An antibody gripping this carbohydrate-binding protein has to cover exposed aromatic and proline rings while accommodating the charged side chains and backbone groups between them. Burying the rings is generally favourable, but polar groups stripped of water need new partners. All structures and binding effects here were computed, not measured.

Target: MTDLPFAEGDYQHGPDSGIRVSPVPVTKGEELEIKYNGLLAQSGADAVFLHYGFGPGNWRGVREVPMRKTDDGQWTARVYADGSGRFSFCFRDSLYNWDNNSGKNWSYLIHGSDERQH

Starting antibody Fv: VH: QVQLVQSGAEVKKPGASVKVSCKASGYTFTNHSINWMRQAPGQGLEWMGWIHPYDALTKYADKFQGRVTFTLDTSISTAYMELSRLRSDDTAVYYCAREEYYRGGFGYWGQGTLVTVSS VL: DVVMTQSPLSLPVTLGQPASISCRSSQSLLHSQGNTMLHWYLQKPGQSPQLLIYKVSDRASGVPDRFSGSGSGTDFTLKISRVEAEDVGVYYCMQQFKYPLTFGQGTKLEIK

Numbering is sequential along each chain, and antibody residues are marked heavy or light. Initially, CDR-H2 covered target Phe49 and Pro66, heavy Lys59 paired with target Asp46, and CDR-H3 and the light chain surrounded target Tyr96.

## Mutant 1: three loops

According to the prediction, heavy His52→Phe, heavy Arg103→Tyr and light Gln33→Asn made the antibody far worse at holding the target. Heavy His52 had rested against target Phe49 and Pro66, and light Gln33 had hydrogen-bonded to the target Trp98 backbone. The mutant could not be placed reliably, leaving the cause unresolved.

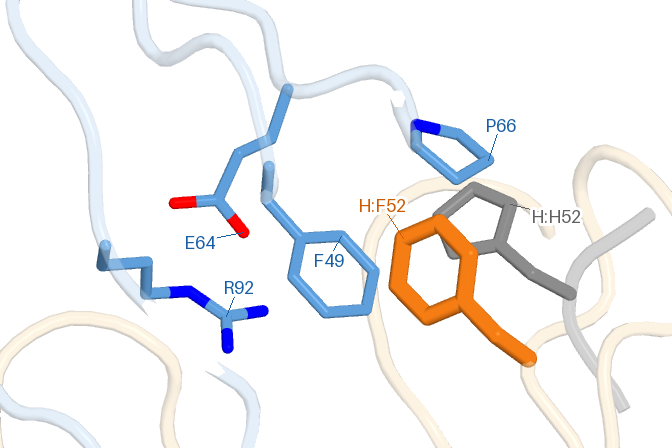
Heavy His52→Phe, old side chain gray and new orange, with target Phe49, Glu64, Pro66 and Arg92 in blue. In every panel, a dashed line is a polar contact in that particular model; some don't hold up in repeat predictions, and the text doesn't count them.

## Mutant 2: heavy 54, light 31

The mutant combining heavy Tyr54→Leu and light His31→Asn was predicted to have lower affinity. Heavy Leu54 kept target Pro66 but lost Val65 and a hydrogen bond to the Arg78 backbone. Light Asn31 lost histidine's bonds to target Leu95 and Asn97. Either loss may have mattered in this background.

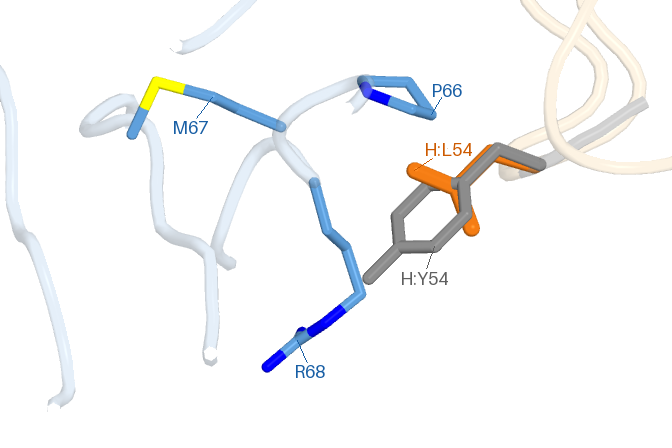
Heavy Tyr54→Leu near target Pro66, Met67 and Arg68, with the old antibody overlaid on the new pose.

## Mutant 3: CDR-H1, H3 and L1

Introduced together, heavy Asn31→Asp, heavy Arg103→Tyr and light His31→Asn improved the computed affinity. Light 31 exchanged hydrogen bonds to target Leu95 and Asn97 for one to the Tyr96 backbone, while both heavy positions remained marginal contacts. The new bond may have helped, but no edit was isolated. All three were carried forward.

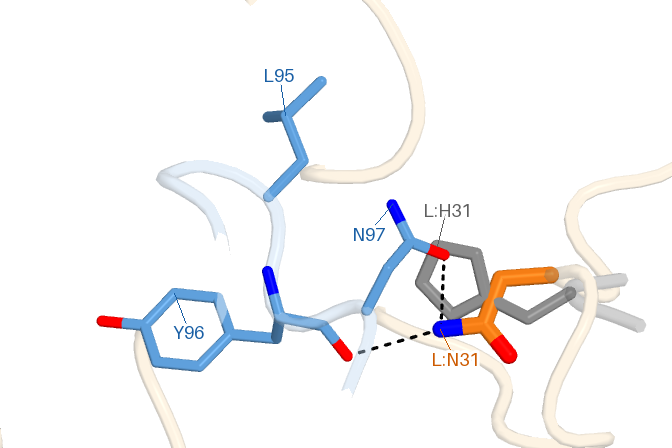
Light His31→Asn beside target Leu95, Tyr96 and Asn97.

## Mutant 4: light 96

With light Gln96→Glu in CDR-L3, the antibody was expected to underperform the running best. Both side chains lay against target Tyr96, but heavy Tyr102 lost its backbone hydrogen bond to target Glu64. A carboxylate is costlier to desolvate than an amide, which plausibly contributed.

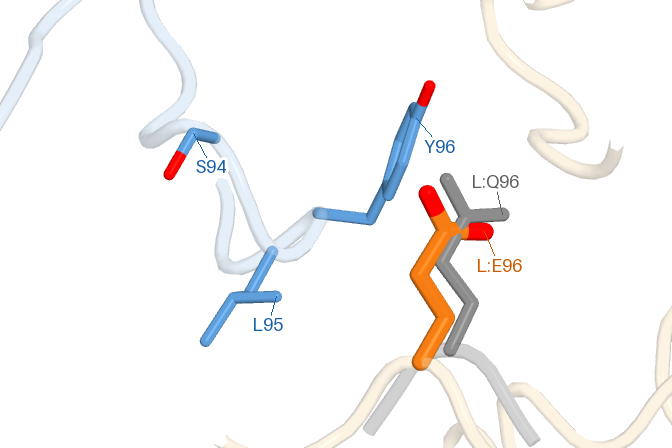
Light Gln96→Glu beside target Ser94, Leu95 and Tyr96.

## Mutant 5: heavy 52 and 54

CDR-H2 was changed by heavy His52→Leu and Tyr54→Leu, and predicted binding was enhanced. Heavy Leu52 retained target Phe49 and Pro66, while heavy 54 moved from target Val65 and Pro66 to Pro66, Met67 and Arg68. Heavy Leu57 also gained target Ala47 and Trp75, suggesting that the leucines let the loop settle more snugly. Both were kept.

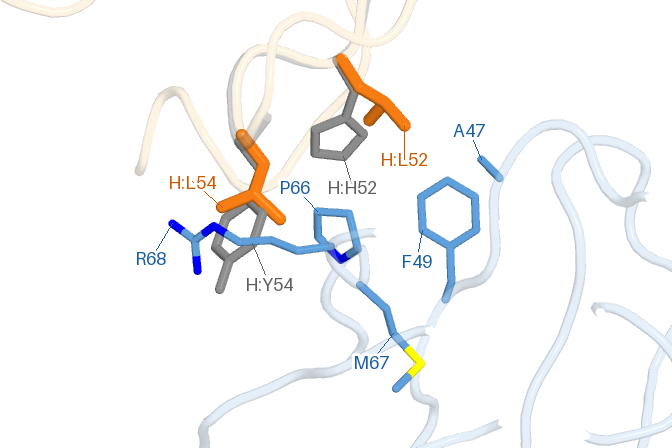
Heavy His52→Leu and Tyr54→Leu near target Phe49, Pro66 and Arg68, with the old antibody overlaid on the new pose.

## Mutant 6: light 33

In the light Gln33→Asn mutant, the modelled interaction was roughly preserved. The shorter CDR-L1 amide gave up packing against target Asn97 but still touched Trp98 and bonded to its backbone, which apparently sufficed. The running best kept glutamine.

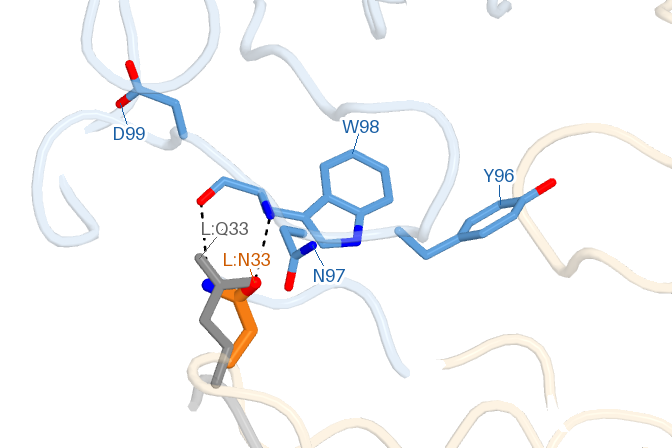
Light Gln33→Asn beside target Asn97 and Trp98.

## Mutant 7: CDR-H2, H3 and L1

Heavy Leu54→Ala, heavy Glu99→Asn and light Gly34→Leu made the predicted hold far worse. Heavy Leu54 had covered target Pro66 through Arg68, heavy Glu99 had hydrogen-bonded to target Tyr96, and light Gly34 had lacked a stable contact. Lost interactions or added bulk could be responsible, but no trustworthy pose emerged to distinguish them.

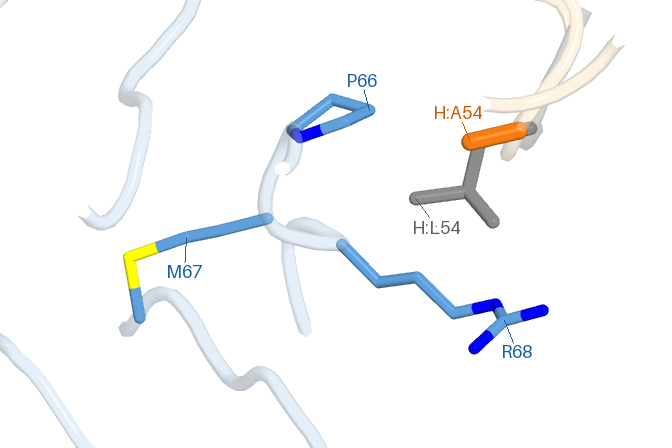
Heavy Leu54→Ala near target Pro66, Met67 and Arg68, with the mutant overlaid on the earlier pose.

## Mutant 8: heavy 54 and 101, light 33

The combination of heavy Leu54→Tyr, heavy Tyr101→Leu and light Gln33→Asn was computed to be about affinity-preserving. Heavy Tyr54 covered the same residues as leucine, heavy Leu101 kept target Glu64 but lost Phe49, and light Asn33 still held target Trp98. Opposing effects could have cancelled. The mutant was not adopted.

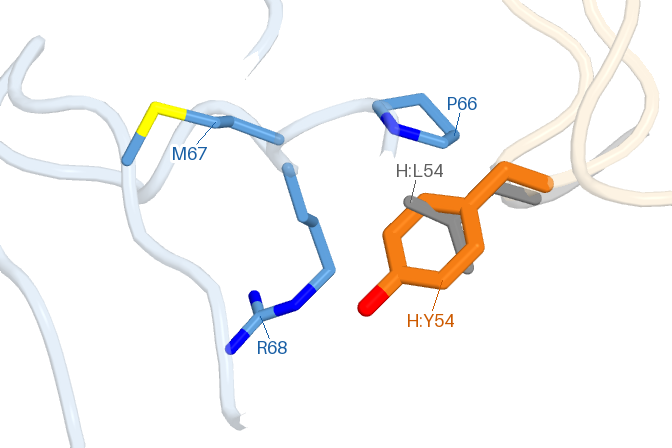
Heavy Leu54→Tyr beside target Pro66, Met67 and Arg68.

## Mutant 9: CDR-H2 and L3

Introducing heavy Leu54→Gly, heavy Lys59→Asp and light Phe97→Asn severely compromised predicted affinity. Glycine surrendered the packing on target Pro66 through Arg68, and aspartate put a like charge beside target Asp46, where lysine had made a salt bridge. Light 97 stayed peripheral, and the pose shifted. Both heavy edits were plausible causes.

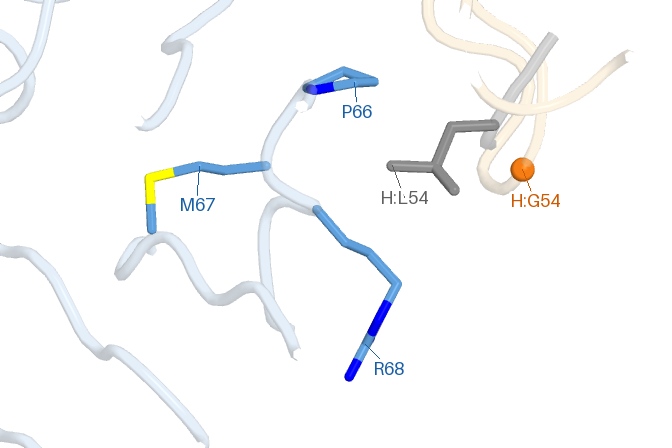
Heavy Leu54→Gly beside target Pro66, Met67 and Arg68.

## Mutant 10: two reversions

With heavy Leu54→Tyr and light Asn31→His in place, the modelled antibody underperformed the running best. Tyrosine kept leucine's partners. Histidine traded the target Tyr96 backbone bond for bonds to Leu95 and Asn97, while light Asn35 picked up that backbone. These contacts did not readily explain the decline.

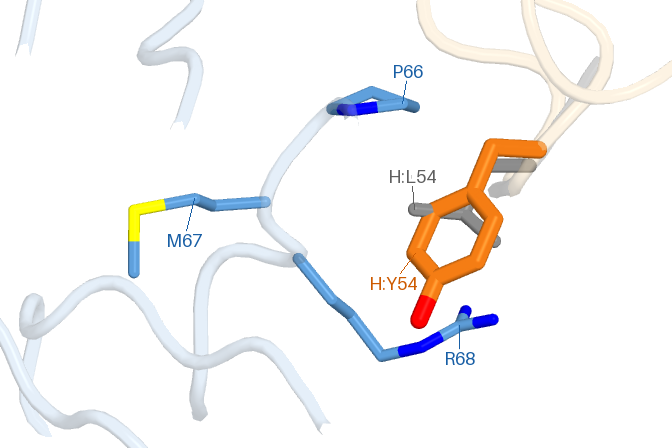
Heavy Leu54→Tyr with target Pro66, Met67 and Arg68.

## Mutant 11: heavy 102, light 96

The antibody received heavy Tyr102→Thr and light Gln96→Asn, with little net effect on predicted binding. Heavy 102 lost its packing on target His51, Val62 and Glu64 and its backbone bond to Glu64, while light 96 now only grazed target Tyr96. Why this cost so little was unclear. Neither edit was kept.

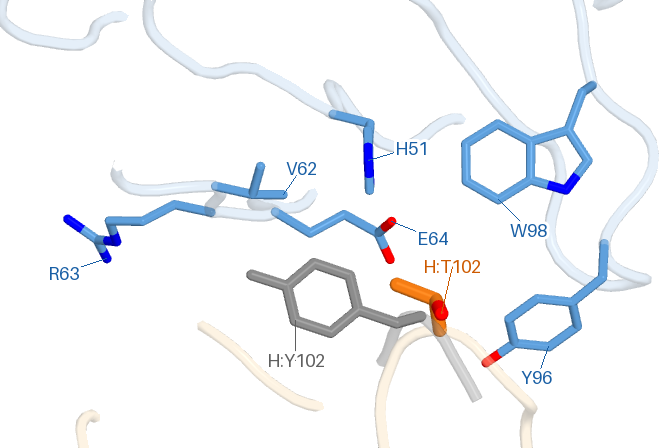
Heavy Tyr102→Thr among target His51, Glu64, Tyr96 and Trp98.

## Mutant 12: light 32

In the light Ser32→Pro mutant, the computed interaction was essentially preserved. Serine had made no lasting contact and proline merely brushed target Asn97, consistent with a tolerant position on the rim. Serine stayed.

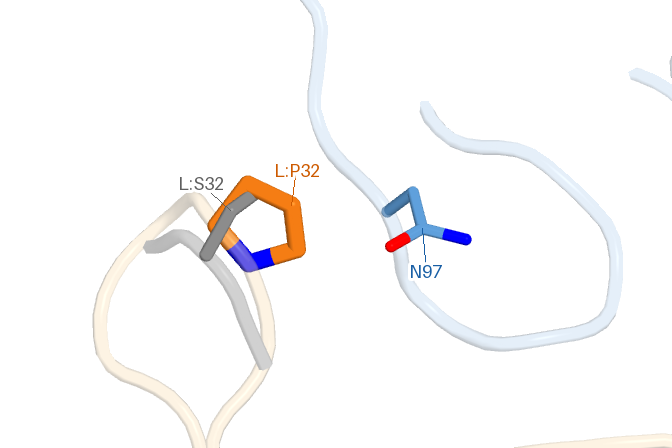
Light Ser32→Pro near target Asn97.

## Mutant 13: CDR-H1, H3 and L3

According to the prediction, heavy Asp31→Thr, heavy Tyr101→Phe and light Tyr99→Arg loosened the antibody's hold. Heavy 31 remained marginal, and heavy Phe101 lost target Phe49. Light Arg99 kept target Ser94 and Leu95 and formed a salt bridge with Asp46, but heavy Lys59 lost its own, suggesting competition for one carboxylate. Heavy Leu57 also left target Trp75, and heavy Gly104 lost its backbone bond to target Tyr96.

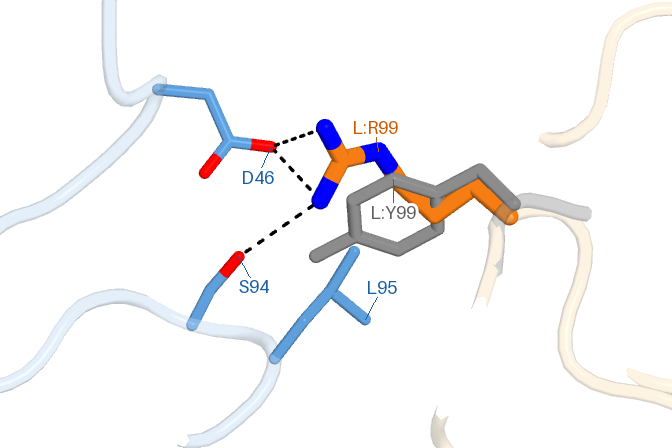
Light Tyr99→Arg beside target Asp46, Ser94 and Leu95.

## Mutant 14: heavy 52

Heavy Leu52→Thr was predicted to be affinity-lowering. Leucine had packed against target Phe49 and Pro66, whereas threonine only skimmed Ala47 and Phe49. Hydrogen bonds from heavy Gly104 and light Asn31 to target Tyr96 also disappeared. Threonine was probably too short and polar for this hydrophobic patch.

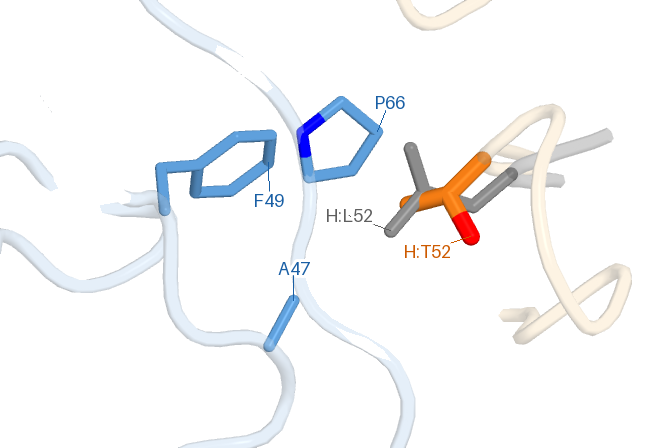
Heavy Leu52→Thr beside target Ala47, Phe49 and Pro66.

## Mutant 15: heavy 101

Introduced alone into CDR-H3, heavy Tyr101→Leu improved the modelled affinity and was carried forward. Leucine touched target Phe49 and Glu64 as tyrosine had, while heavy Asp55 gained a hydrogen bond to the target Lys69 backbone. The smaller side chain may have allowed better seating, a benefit perhaps masked by the accompanying edits in mutant 8.

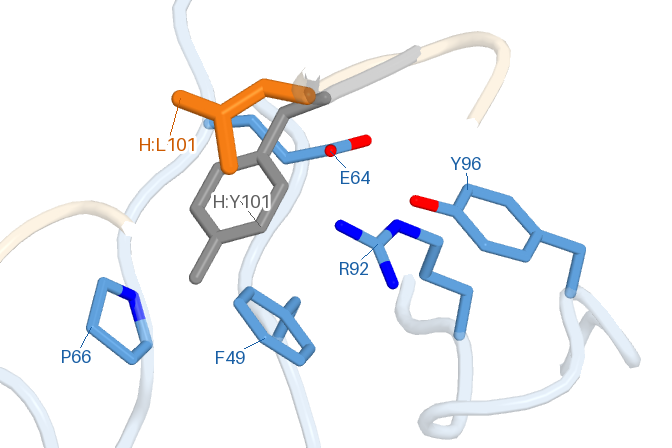
Heavy Tyr101→Leu among target Phe49, Glu64, Pro66 and Tyr96.

## Mutant 16: heavy 102

With heavy Tyr102→His, the antibody was expected to roughly match the running best. Histidine retained the packing on target His51, Arg63 and Glu64 and the backbone bond to Glu64, and added Val62. Either ring seemed adequate, and tyrosine stayed.

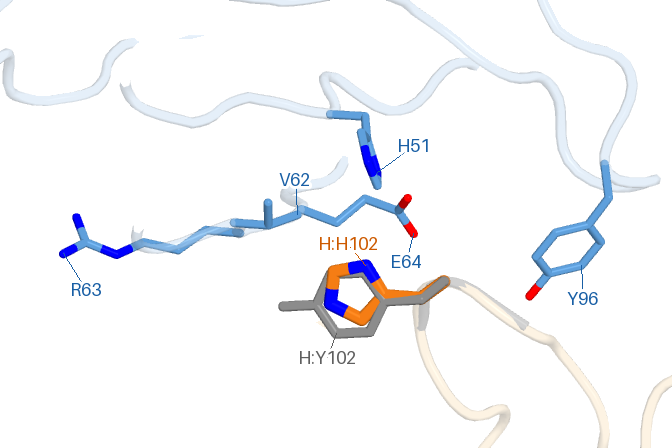
Heavy Tyr102→His beside target His51, Val62, Arg63 and Glu64.

## Mutant 17: heavy 57 and 101

The edits heavy Leu57→His and Leu101→Arg impaired predicted binding. Histidine exchanged packing on target Trp75 for a hydrogen bond to the Asp46 backbone. Arginine bonded to the target Glu64 backbone but left Phe49, and heavy Asp55 lost its bond to target Lys69. The new polar contacts apparently did not repay these losses.

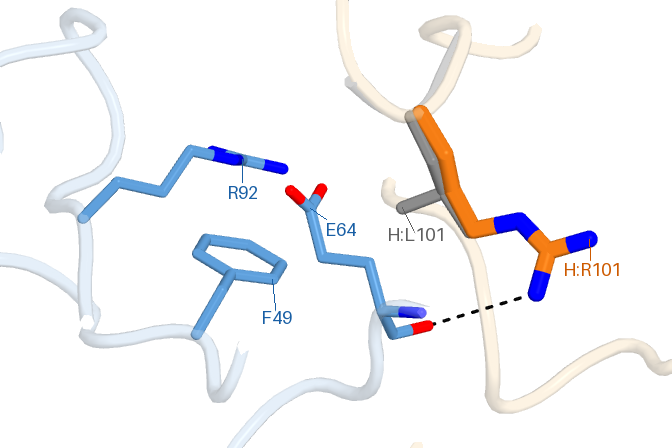
Heavy Leu101→Arg beside target Phe49, Glu64 and Arg92.

## What the predictions favoured

The best design was mutant 15, predicted to bind far better than the start. It carried heavy Asn31→Asp, His52→Leu, Tyr54→Leu, Tyr101→Leu and Arg103→Tyr, plus light His31→Asn.

Final antibody Fv: VH: QVQLVQSGAEVKKPGASVKVSCKASGYTFTDHSINWMRQAPGQGLEWMGWILPLDALTKYADKFQGRVTFTLDTSISTAYMELSRLRSDDTAVYYCAREELYYGGFGYWGQGTLVTVSS VL: DVVMTQSPLSLPVTLGQPASISCRSSQSLLNSQGNTMLHWYLQKPGQSPQLLIYKVSDRASGVPDRFSGSGSGTDFTLKISRVEAEDVGVYYCMQQFKYPLTFGQGTKLEIK

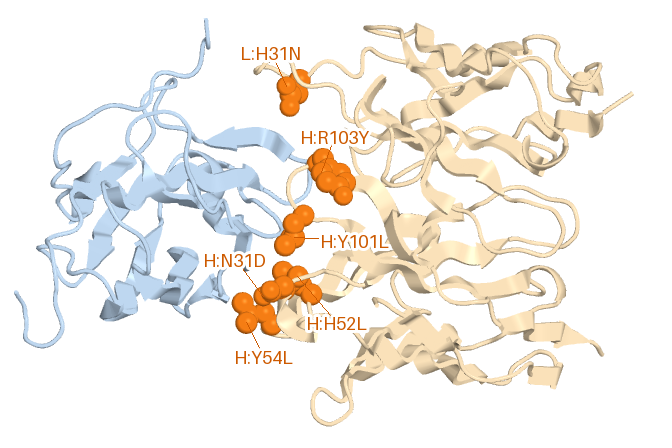
The final complex, target pale blue and antibody pale orange, with side chains that differ from the start as orange spheres.

The predictions favoured medium-sized aliphatic side chains over the target's hydrophobic patch: heavy Leu52 and Leu101 on target Phe49, heavy Leu54 along target Pro66 through Arg68, and heavy Leu57 on target Trp75. Single edits supported leucine at heavy 52 and 101, whereas heavy 54 and 57 changed only in combinations.

Around target Tyr96, the favoured arrangement had hydrogen bonds from heavy Glu99, the CDR-H3 backbone and light Asn31, with a neutral amide at light 96. Heavy Lys59 supplied a positive partner for target Asp46, and light Tyr99 held target Ser94 and Leu95. Context mattered, since heavy Leu54 and light Asn31 both ended in the best design yet fared worse as a pair in the starting one. Heavy 102 and light 32 and 33 tolerated substitution.

The predictions argued against a small polar residue at heavy 52 and an acid at light 96. Less certainly, because the edits came in groups, they disfavoured cutting heavy 54 to alanine or glycine, placing an acid or a second cation beside target Asp46, and trading leucine packing for polar contacts.